Student: The site on this bacterial acyltransferase has a glycine, with no side chain at all, set in a helix among bulky hydrophobic residues. The binder is an 80-residue minibinder.

Target: MKVSPIRKNAKLRPWLWPIRLIGKFWKSPIPPGLWIVNKFFQSVLDINNDIPWMVHFTSRVTGNIEIGENVWKSFAISGGCYIQGINGVKIGDNTIFGPGVKIISANHSKGNIEFHENGKSIVIGKNCWIGANVTILPEVQLGDNVVVAANSVVTKSCSSNLIIGGIPAKILKENR

Starting binder: DQQLRMYIRLTKTLIRHVKGYKRQEERRLRRLEAEYEATGSEELARKVNRSEDIVEGFEAVIRILRAELRNSQEQLAAAQ

Backbone model:
């Protein structure tokens, strides 16, 4: 056991650390700086540590969440989200969501804020695009290929292949 | 290059956020230290040590982010 010359050359080593980390993360769709911060918060600070995929360090995700292929990328990149799966949230393959999205599967019970109402899970289909700062309320079922315009509040289910938006969200046109 | 400018803005934002979290933990550390000084509790001593490690972790992350920022800024200047 010896004090290594490597430790005495720490300045040279900081240059190598970013390069090694960048090289390892270039095979990832996540920017290296963000990857490091997300990993620190989730693995060291135990924020969102019960979620088996990377979550942005400013987001909070709780409860029963099921995701399809590639959906984890939005969790990692889109900050400021609040995704609460008390009654369940399912997000289909290749759906993306922007920052500030709120998905709320359960409301508090009437007359007692410590309890949540039971209800159907939220379902978001495949290949959807959920814009920034969208809120999705309990029991909403969205089909496949749905675009939700930024800043919308989704209060009702909708079928596939639609563009919806507004507060409350309404059908704007077909998504071809 | 617009992607490089966006990455530079992201890295600056990350540094600002992590600095904020570091300051929060430093305040928590001072409170824990005061409570430990008053009680001598072994549990509080462990919490103090953990909080110190977390502050050092934030410092290490900030150093890495600053190195990334400098490298990205140099790349942008070379491309101009």
């Amino acid at each position: 056991m010896k004090v290594s010359p490597i430790r005495k050359n720490a300045k040279l080593r900081p240059w190598l650390w970013p390069i090694r980390l960048i090289g390892k993360f270039w095979k990832s769709p996540i920017p290296p700086g963000l990857w490091i911060v997300n990993k620190f918060f989730q693995s060291v600070l135990d924020i969102n540590n019960d979620i088996p995929w990377m979550v942005h360090f400013t987001s909070r995700v709780t409860g029963n969440i099921e995701i399809g292929e590639n959906v984890w990328k939005s969790f990692a990149i889109s900050g400021g989200c609040y995704i609460q799966g008390i009654n369940g949230v399912k997000i289909g393959d290749n759906t993306i969501f922007g920052p500030g999205v709120k998905i709320i599967s359960a409301n508090h019970s009437k007359g007692n804020i410590e309890f949540h109402e039971n209800g159907k899970s939220i379902v978001i289909g495949k290949n959807c695009w959920i814009g920034a700062n969208v809120t999705i309320l309990p029991e909403v079922q969205l089909g496949d290929n749905v675009v939700v315009a930024a800043n919308s509040v989704v209060t009702k289910s909708c079928s596939s292949n639609l563009i919806i938006g507004g507060i409350p969200a309404k059908i704007l046109k077909e998504n071809r | 290059d617009q992607q490089l400018r966006m990455y530079i803005r992201l890295t600056k934002t990350l540094i600002r956020h992590v600095k904020g979290y570091k300051r929060q933990e430093e305040r928590r550390l001072r409170r824990l230290e005061a409570e430990y000084e008053a009680t001598g509790s072994e549990e509080l001593a462990r919490k103090v040590n953990r909080s110190e490690d977390i502050v050092e972790g934030f410092e290490a992350v900030i150093r890495i982010l600053r190195a990334e920022l400098r490298n990205s800024q140099e790349q942008l200047a070379a491309a101009q």

Tutor: That glycine is the target's G33, and V37, F40, F41, V44 and L45 follow it along the helix. Target loops add I22, P31 and F57, and the binder lays two helices across this surface. Every structure and outcome we discuss is a computed prediction, plausible but never checked by measurement.

Student: What does A67->I, in the binder's second helix, do?

Tutor: Predicted binding stays about the same. Neither alanine nor the larger isoleucine keeps a steady contact with the target. The starting design remains the incumbent, the best so far, on which the next mutant is built and against which it is judged.

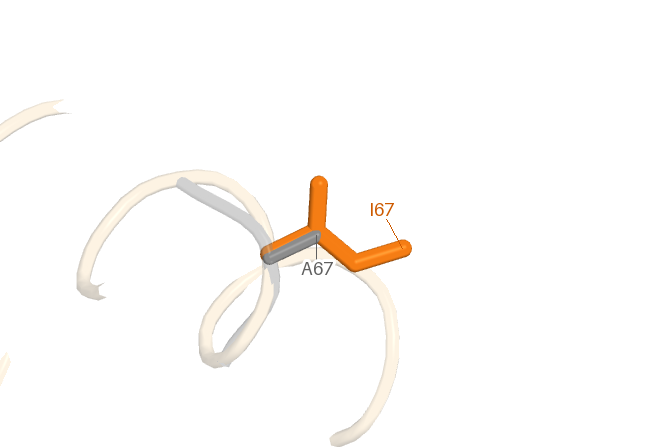
A67->I is shown with no target residue near enough to draw; in close-ups, the old side chain is gray, the new one orange and any target residues blue. These views use one predicted model apiece and draw its polar contacts as dashes; the discussion ignores those that don't recur across predictions.

Student: And V18->M, in the first helix?

Tutor: That mutant is predicted to bind far more weakly. Valine rests against the target's V37, whereas with methionine the binder has no reliable placement. The longer side chain may be hard to accommodate in this design.

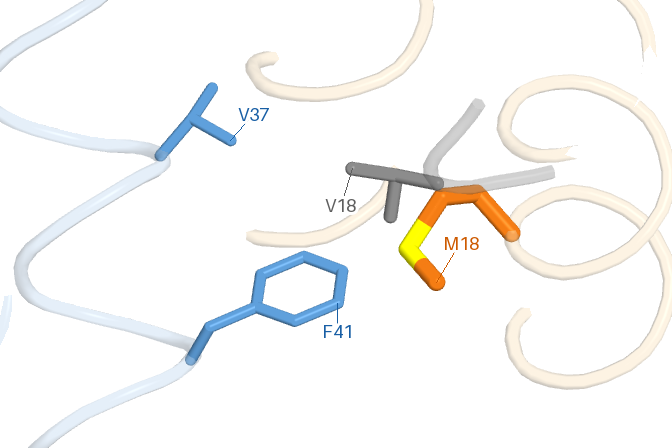
V18->M is shown beside target residues V37 and F41.

Student: What about L65->N, in the second helix?

Tutor: Much weaker binding is predicted. Leucine covers the target's G33 and V37, and with asparagine no convincing complex forms. Glycine leaves a hollow on a helix surface, which leucine probably fills better than a shorter, polar amide can.

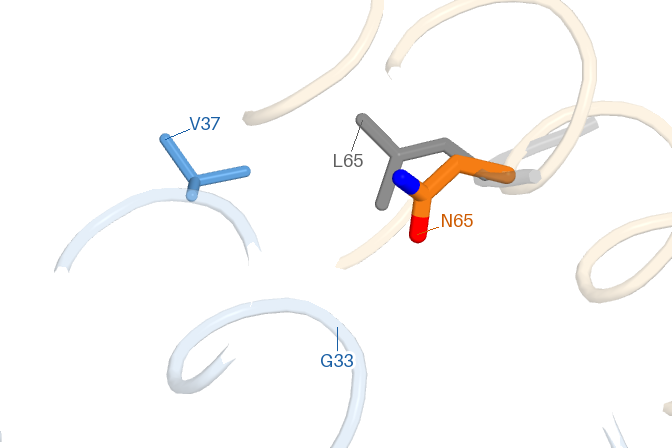
L65->N is overlaid on the earlier pose, with target G33 and V37.

Student: A turn further along, how does E68->F fare?

Tutor: It is predicted to bind more tightly, and it becomes the incumbent. Glutamate lies against the target's I22. With phenylalanine the binder shifts, and the ring meets target I19, P32, G33 and I36. An aromatic ring plausibly suits that nonpolar patch better than a charge that prefers water.

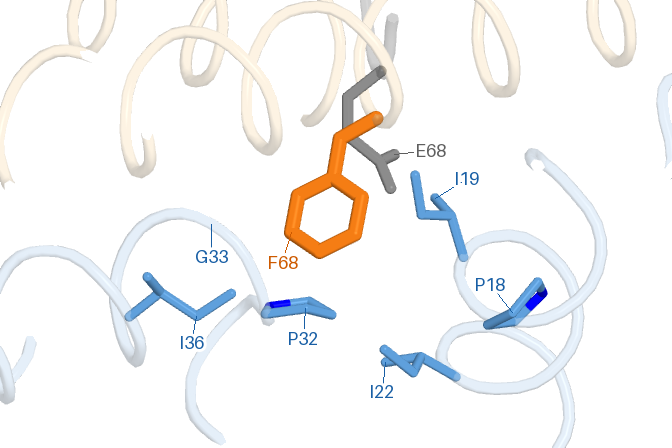
E68->F is shown among target P18, I19, I22, P32, G33 and I36.

Student: With F68 carried forward, what does L65->H do?

Tutor: The mutant is expected to bind far more weakly. Leucine's packing on target G33 and V37 gives way to an uncertain arrangement. Histidine is bulkier than asparagine but still polar, so size alone seems unable to replace leucine.

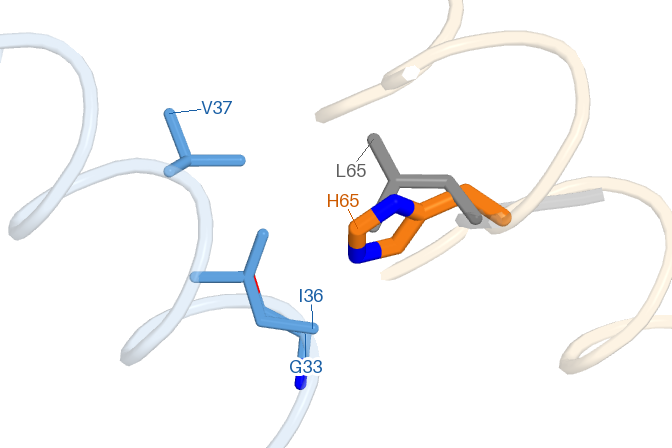
L65->H is placed on the earlier pose, next to target G33, I36 and V37.

Student: Back in the first helix, what about V18->A?

Tutor: This one is predicted to bind more weakly. Alanine, apparently too short, loses valine's contact with target V37. The binder moves, bringing its N49 and E52 against the target's R7, with E52 forming a salt bridge, but those gains do not seem to cover the loss.

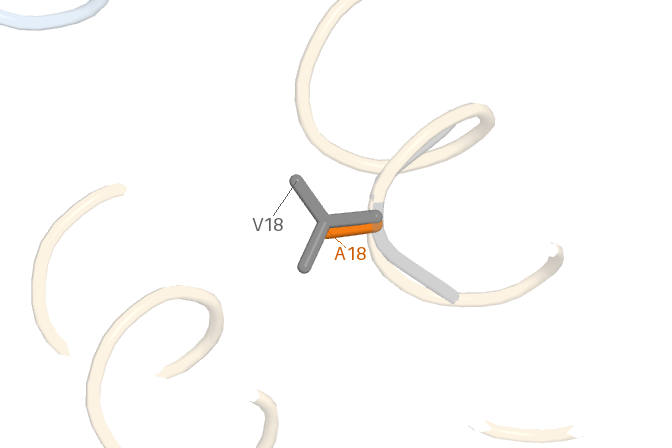
V18->A is shown with the old binder laid onto the new pose.

Student: And L14->S, on the same helix?

Tutor: Predicted binding weakens sharply. Leucine spans the target's G33, L34 and F57, and the serine mutant finds no dependable position. A small hydroxyl side chain probably leaves that greasy surface poorly covered.

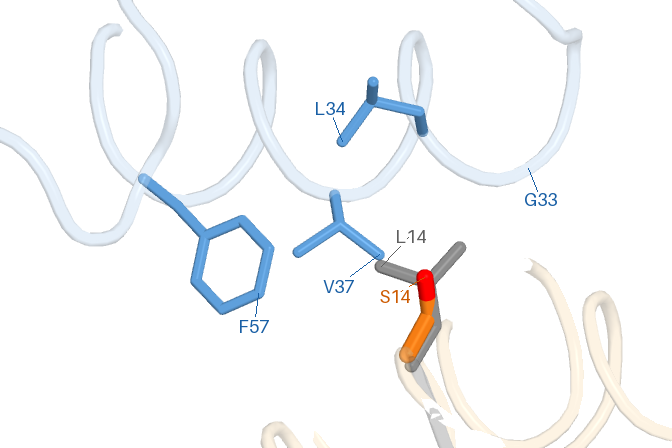
L14->S is overlaid on the earlier pose, with target G33, L34, V37 and F57.

Student: What happens with N71->M, late in the second helix?

Tutor: It is predicted to bind about as tightly as the incumbent, which stays. Both side chains lean on the target's R20, so the more hydrophobic methionine finds no new partner.

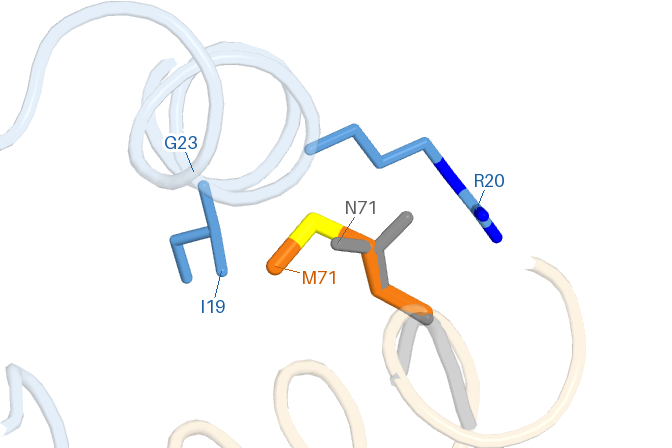
N71->M is shown in the new pose near target I19, R20 and G23.

Student: How about E74->D, further toward that end?

Tutor: There is no appreciable change in predicted binding, so it is not kept. The shorter aspartate loses glutamate's salt bridge to target R20, while a shift brings the binder's I64 onto target W15 and L16. These effects may cancel, or neither may matter much.

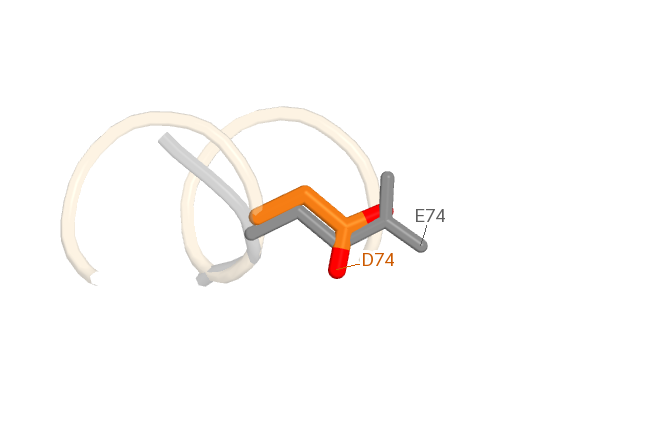
E74->D is shown with the old binder superimposed on the new pose.

Student: What does G57->M do, in the middle of the second helix?

Tutor: The mutant is predicted to bind much more weakly. The binder's glycine only grazes target F40, and with methionine the placement becomes unreliable. Having no side chain here may be what lets the helix sit close.

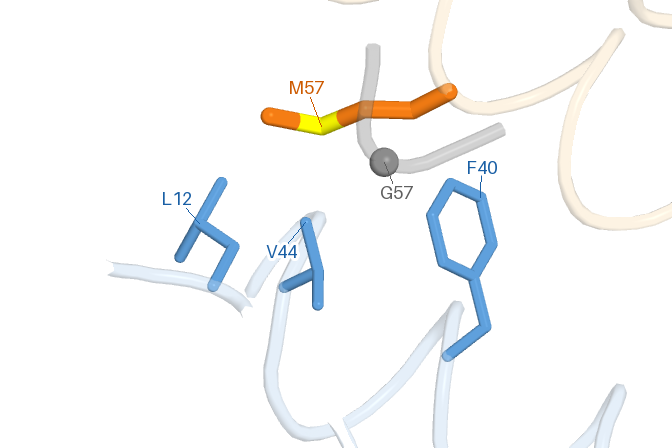
G57->M is shown with target L12, F40 and V44.

Student: What about A67->I, this time on the design carrying F68?

Tutor: Now it is predicted to bind more tightly, and it takes over as the incumbent. In this background alanine already rests on target I19. Isoleucine lightly brushes target L16 and I19 as the binder shifts, which hardly explains the gain. Perhaps F68 brings this position within reach of the target, so that the same mutation now matters.

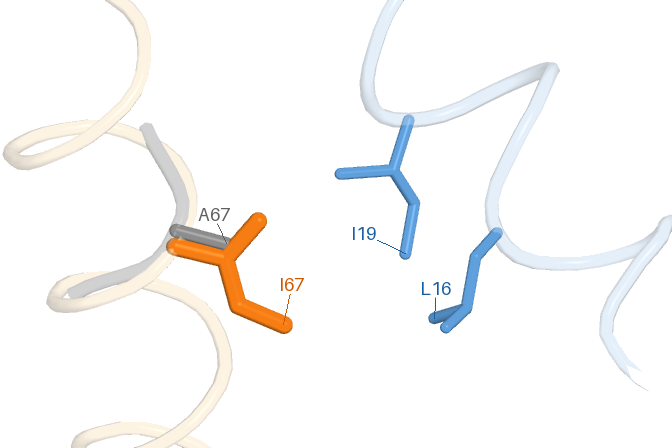
A67->I is shown beside target L16 and I19.

Student: With F68 and I67 in place, how does Y21->L in the first helix do?

Tutor: Far weaker binding is expected. Tyrosine touches both F41 and F57 of the target, while leucine reaches only F41. Being hydrophobic seems insufficient here, and the broad ring is probably what spans the two phenylalanines.

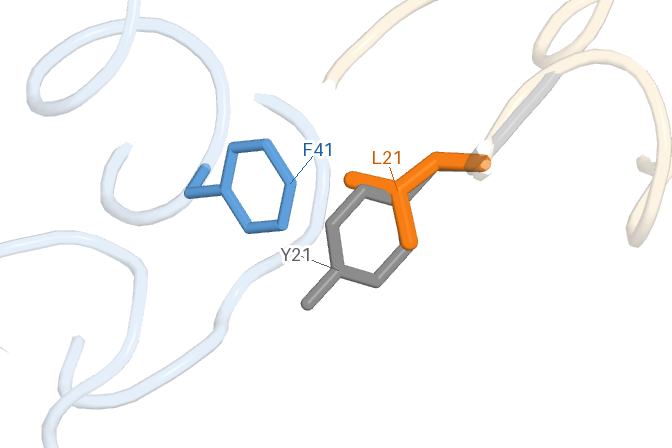
Y21->L is shown in the new pose with target F41.

Student: What about L10->Y and N71->E together, one in each helix?

Tutor: The double mutant is predicted to bind more weakly. Position 10 trades target P31 for L34, and in the shifted complex the binder's L14 loses its own contact with L34. Position 71 gives up a faint touch on target R20. Tyrosine may be displacing its neighbor, but neither mutation is tested alone, so the blame cannot be assigned.

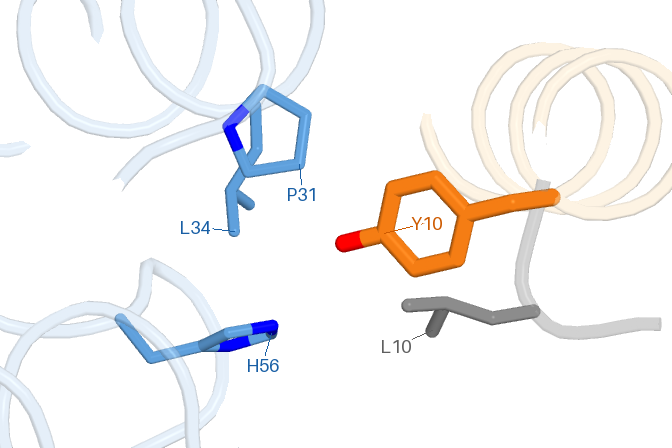
L10->Y is shown with target P31, L34 and H56.

Student: And the binder's G57->N?

Tutor: Predicted binding falls steeply. Asparagine does press on target F40, but the binder moves and its I54 comes off target L45. Taken with the methionine result, this suggests that a side chain here, polar or not, gets in the way.

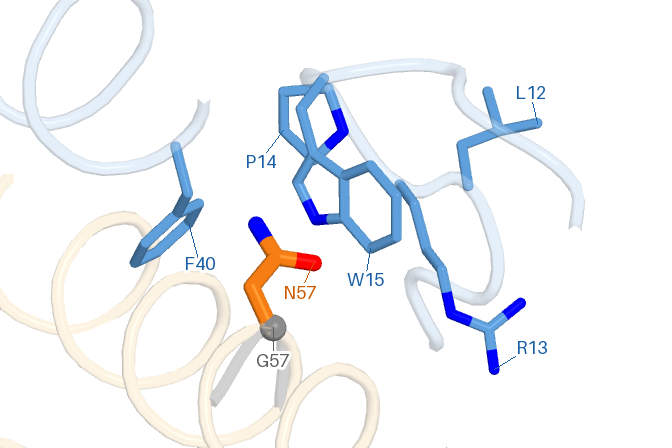
G57->N is shown in the new pose with target L12, R13, P14, W15 and F40.

Student: Earlier in the second helix, what does R50->L do?

Tutor: It is expected to bind more weakly. Arginine makes a hydrogen bond to the backbone of target V44. Leucine's side chain cannot, and it holds no lasting contact once the binder shifts. That bond probably helps secure this edge of the interface.

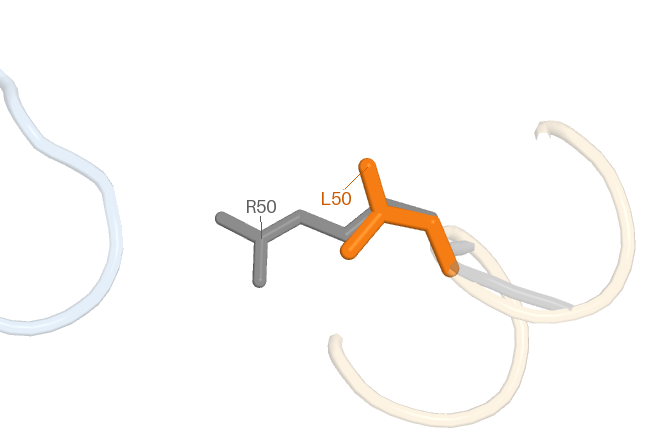
R50->L is shown with the old binder aligned to the new pose.

Student: How do H17->Q and V18->M fare together in the first helix?

Tutor: This mutant is predicted to bind more tightly and becomes the incumbent. Glutamine only skims target F57, where histidine packs against it. Methionine keeps valine's contact with target V37 and extends to F41 and F57. The binder resettles, and its F58 leaves target L45.

Since V18->M alone is predicted to be very damaging in the starting design, glutamine may be making room for it. But F68 and I67 are also present now, so no single mutation can take the credit.

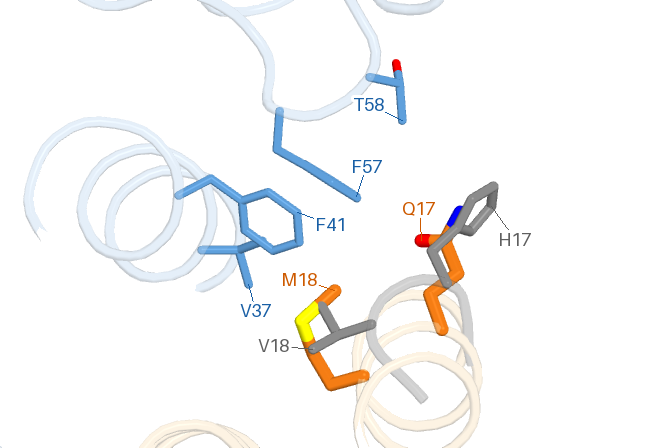
V18->M and H17->Q are shown with target V37, F41, F57 and T58.

Student: On that design, what does L65->T do?

Tutor: It is predicted to bind far more weakly. Leucine still sits over target G33 and V37, and threonine leaves the complex without a well-defined arrangement. It is short and polar, and its branching near the backbone suits helices poorly, all of which may contribute.

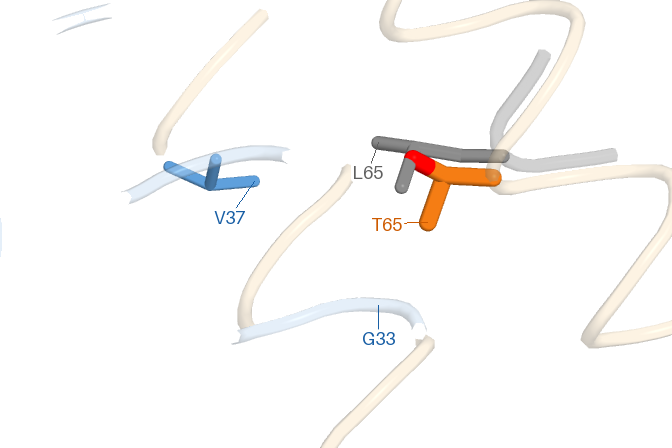
L65->T is shown against target G33 and V37.

Student: Which design is best overall?

Tutor: The one carrying H17->Q, V18->M, A67->I and E68->F. It is predicted to bind far more tightly than the start, and its interface is modelled with confidence.

Its sequence: DQQLRMYIRLTKTLIRQMKGYKRQEERRLRRLEAEYEATGSEELARKVNRSEDIVEGFEAVIRILRIFLRNSQEQLAAAQ

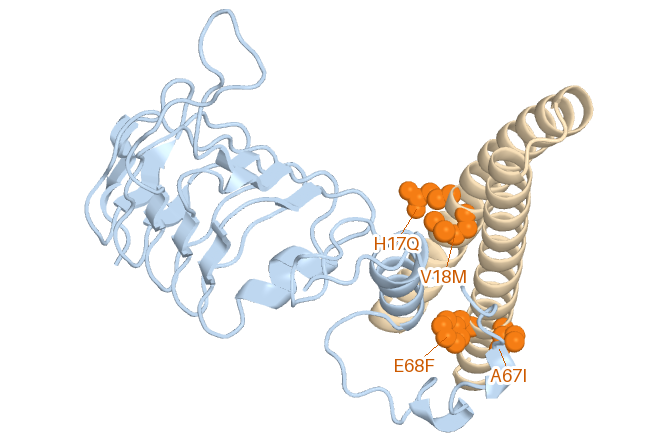
The whole final complex is shown with the target pale blue, the binder pale orange and the side chains that differ from the start as orange spheres.

Student: So what does this target want from a binder?

Tutor: The predictions favor a closely fitted hydrophobic face. Around target G33, that means leucines at binder positions 14 and 65 and phenylalanine at 68, with isoleucine at 67 helping once F68 is present. Across target F41 and F57, they favor the aromatic Y21, along with M18, which also covers target V37. That methionine is supported only in the company of Q17, I67 and F68.

The binder's Y7 and L10 cover target P31, while its I54, F58 and V61 share the patch formed by target F40, F41 and L45, though none of these is mutated alone. At the edge, the predictions favor keeping R50's hydrogen bond to the target backbone, and they are indifferent to the single mutations at binder positions 71 and 74.

In the binder, they argue against polar residues at 14 and 65, alanine at 18, leucine in place of the ring at 21, and added bulk where G57 sits.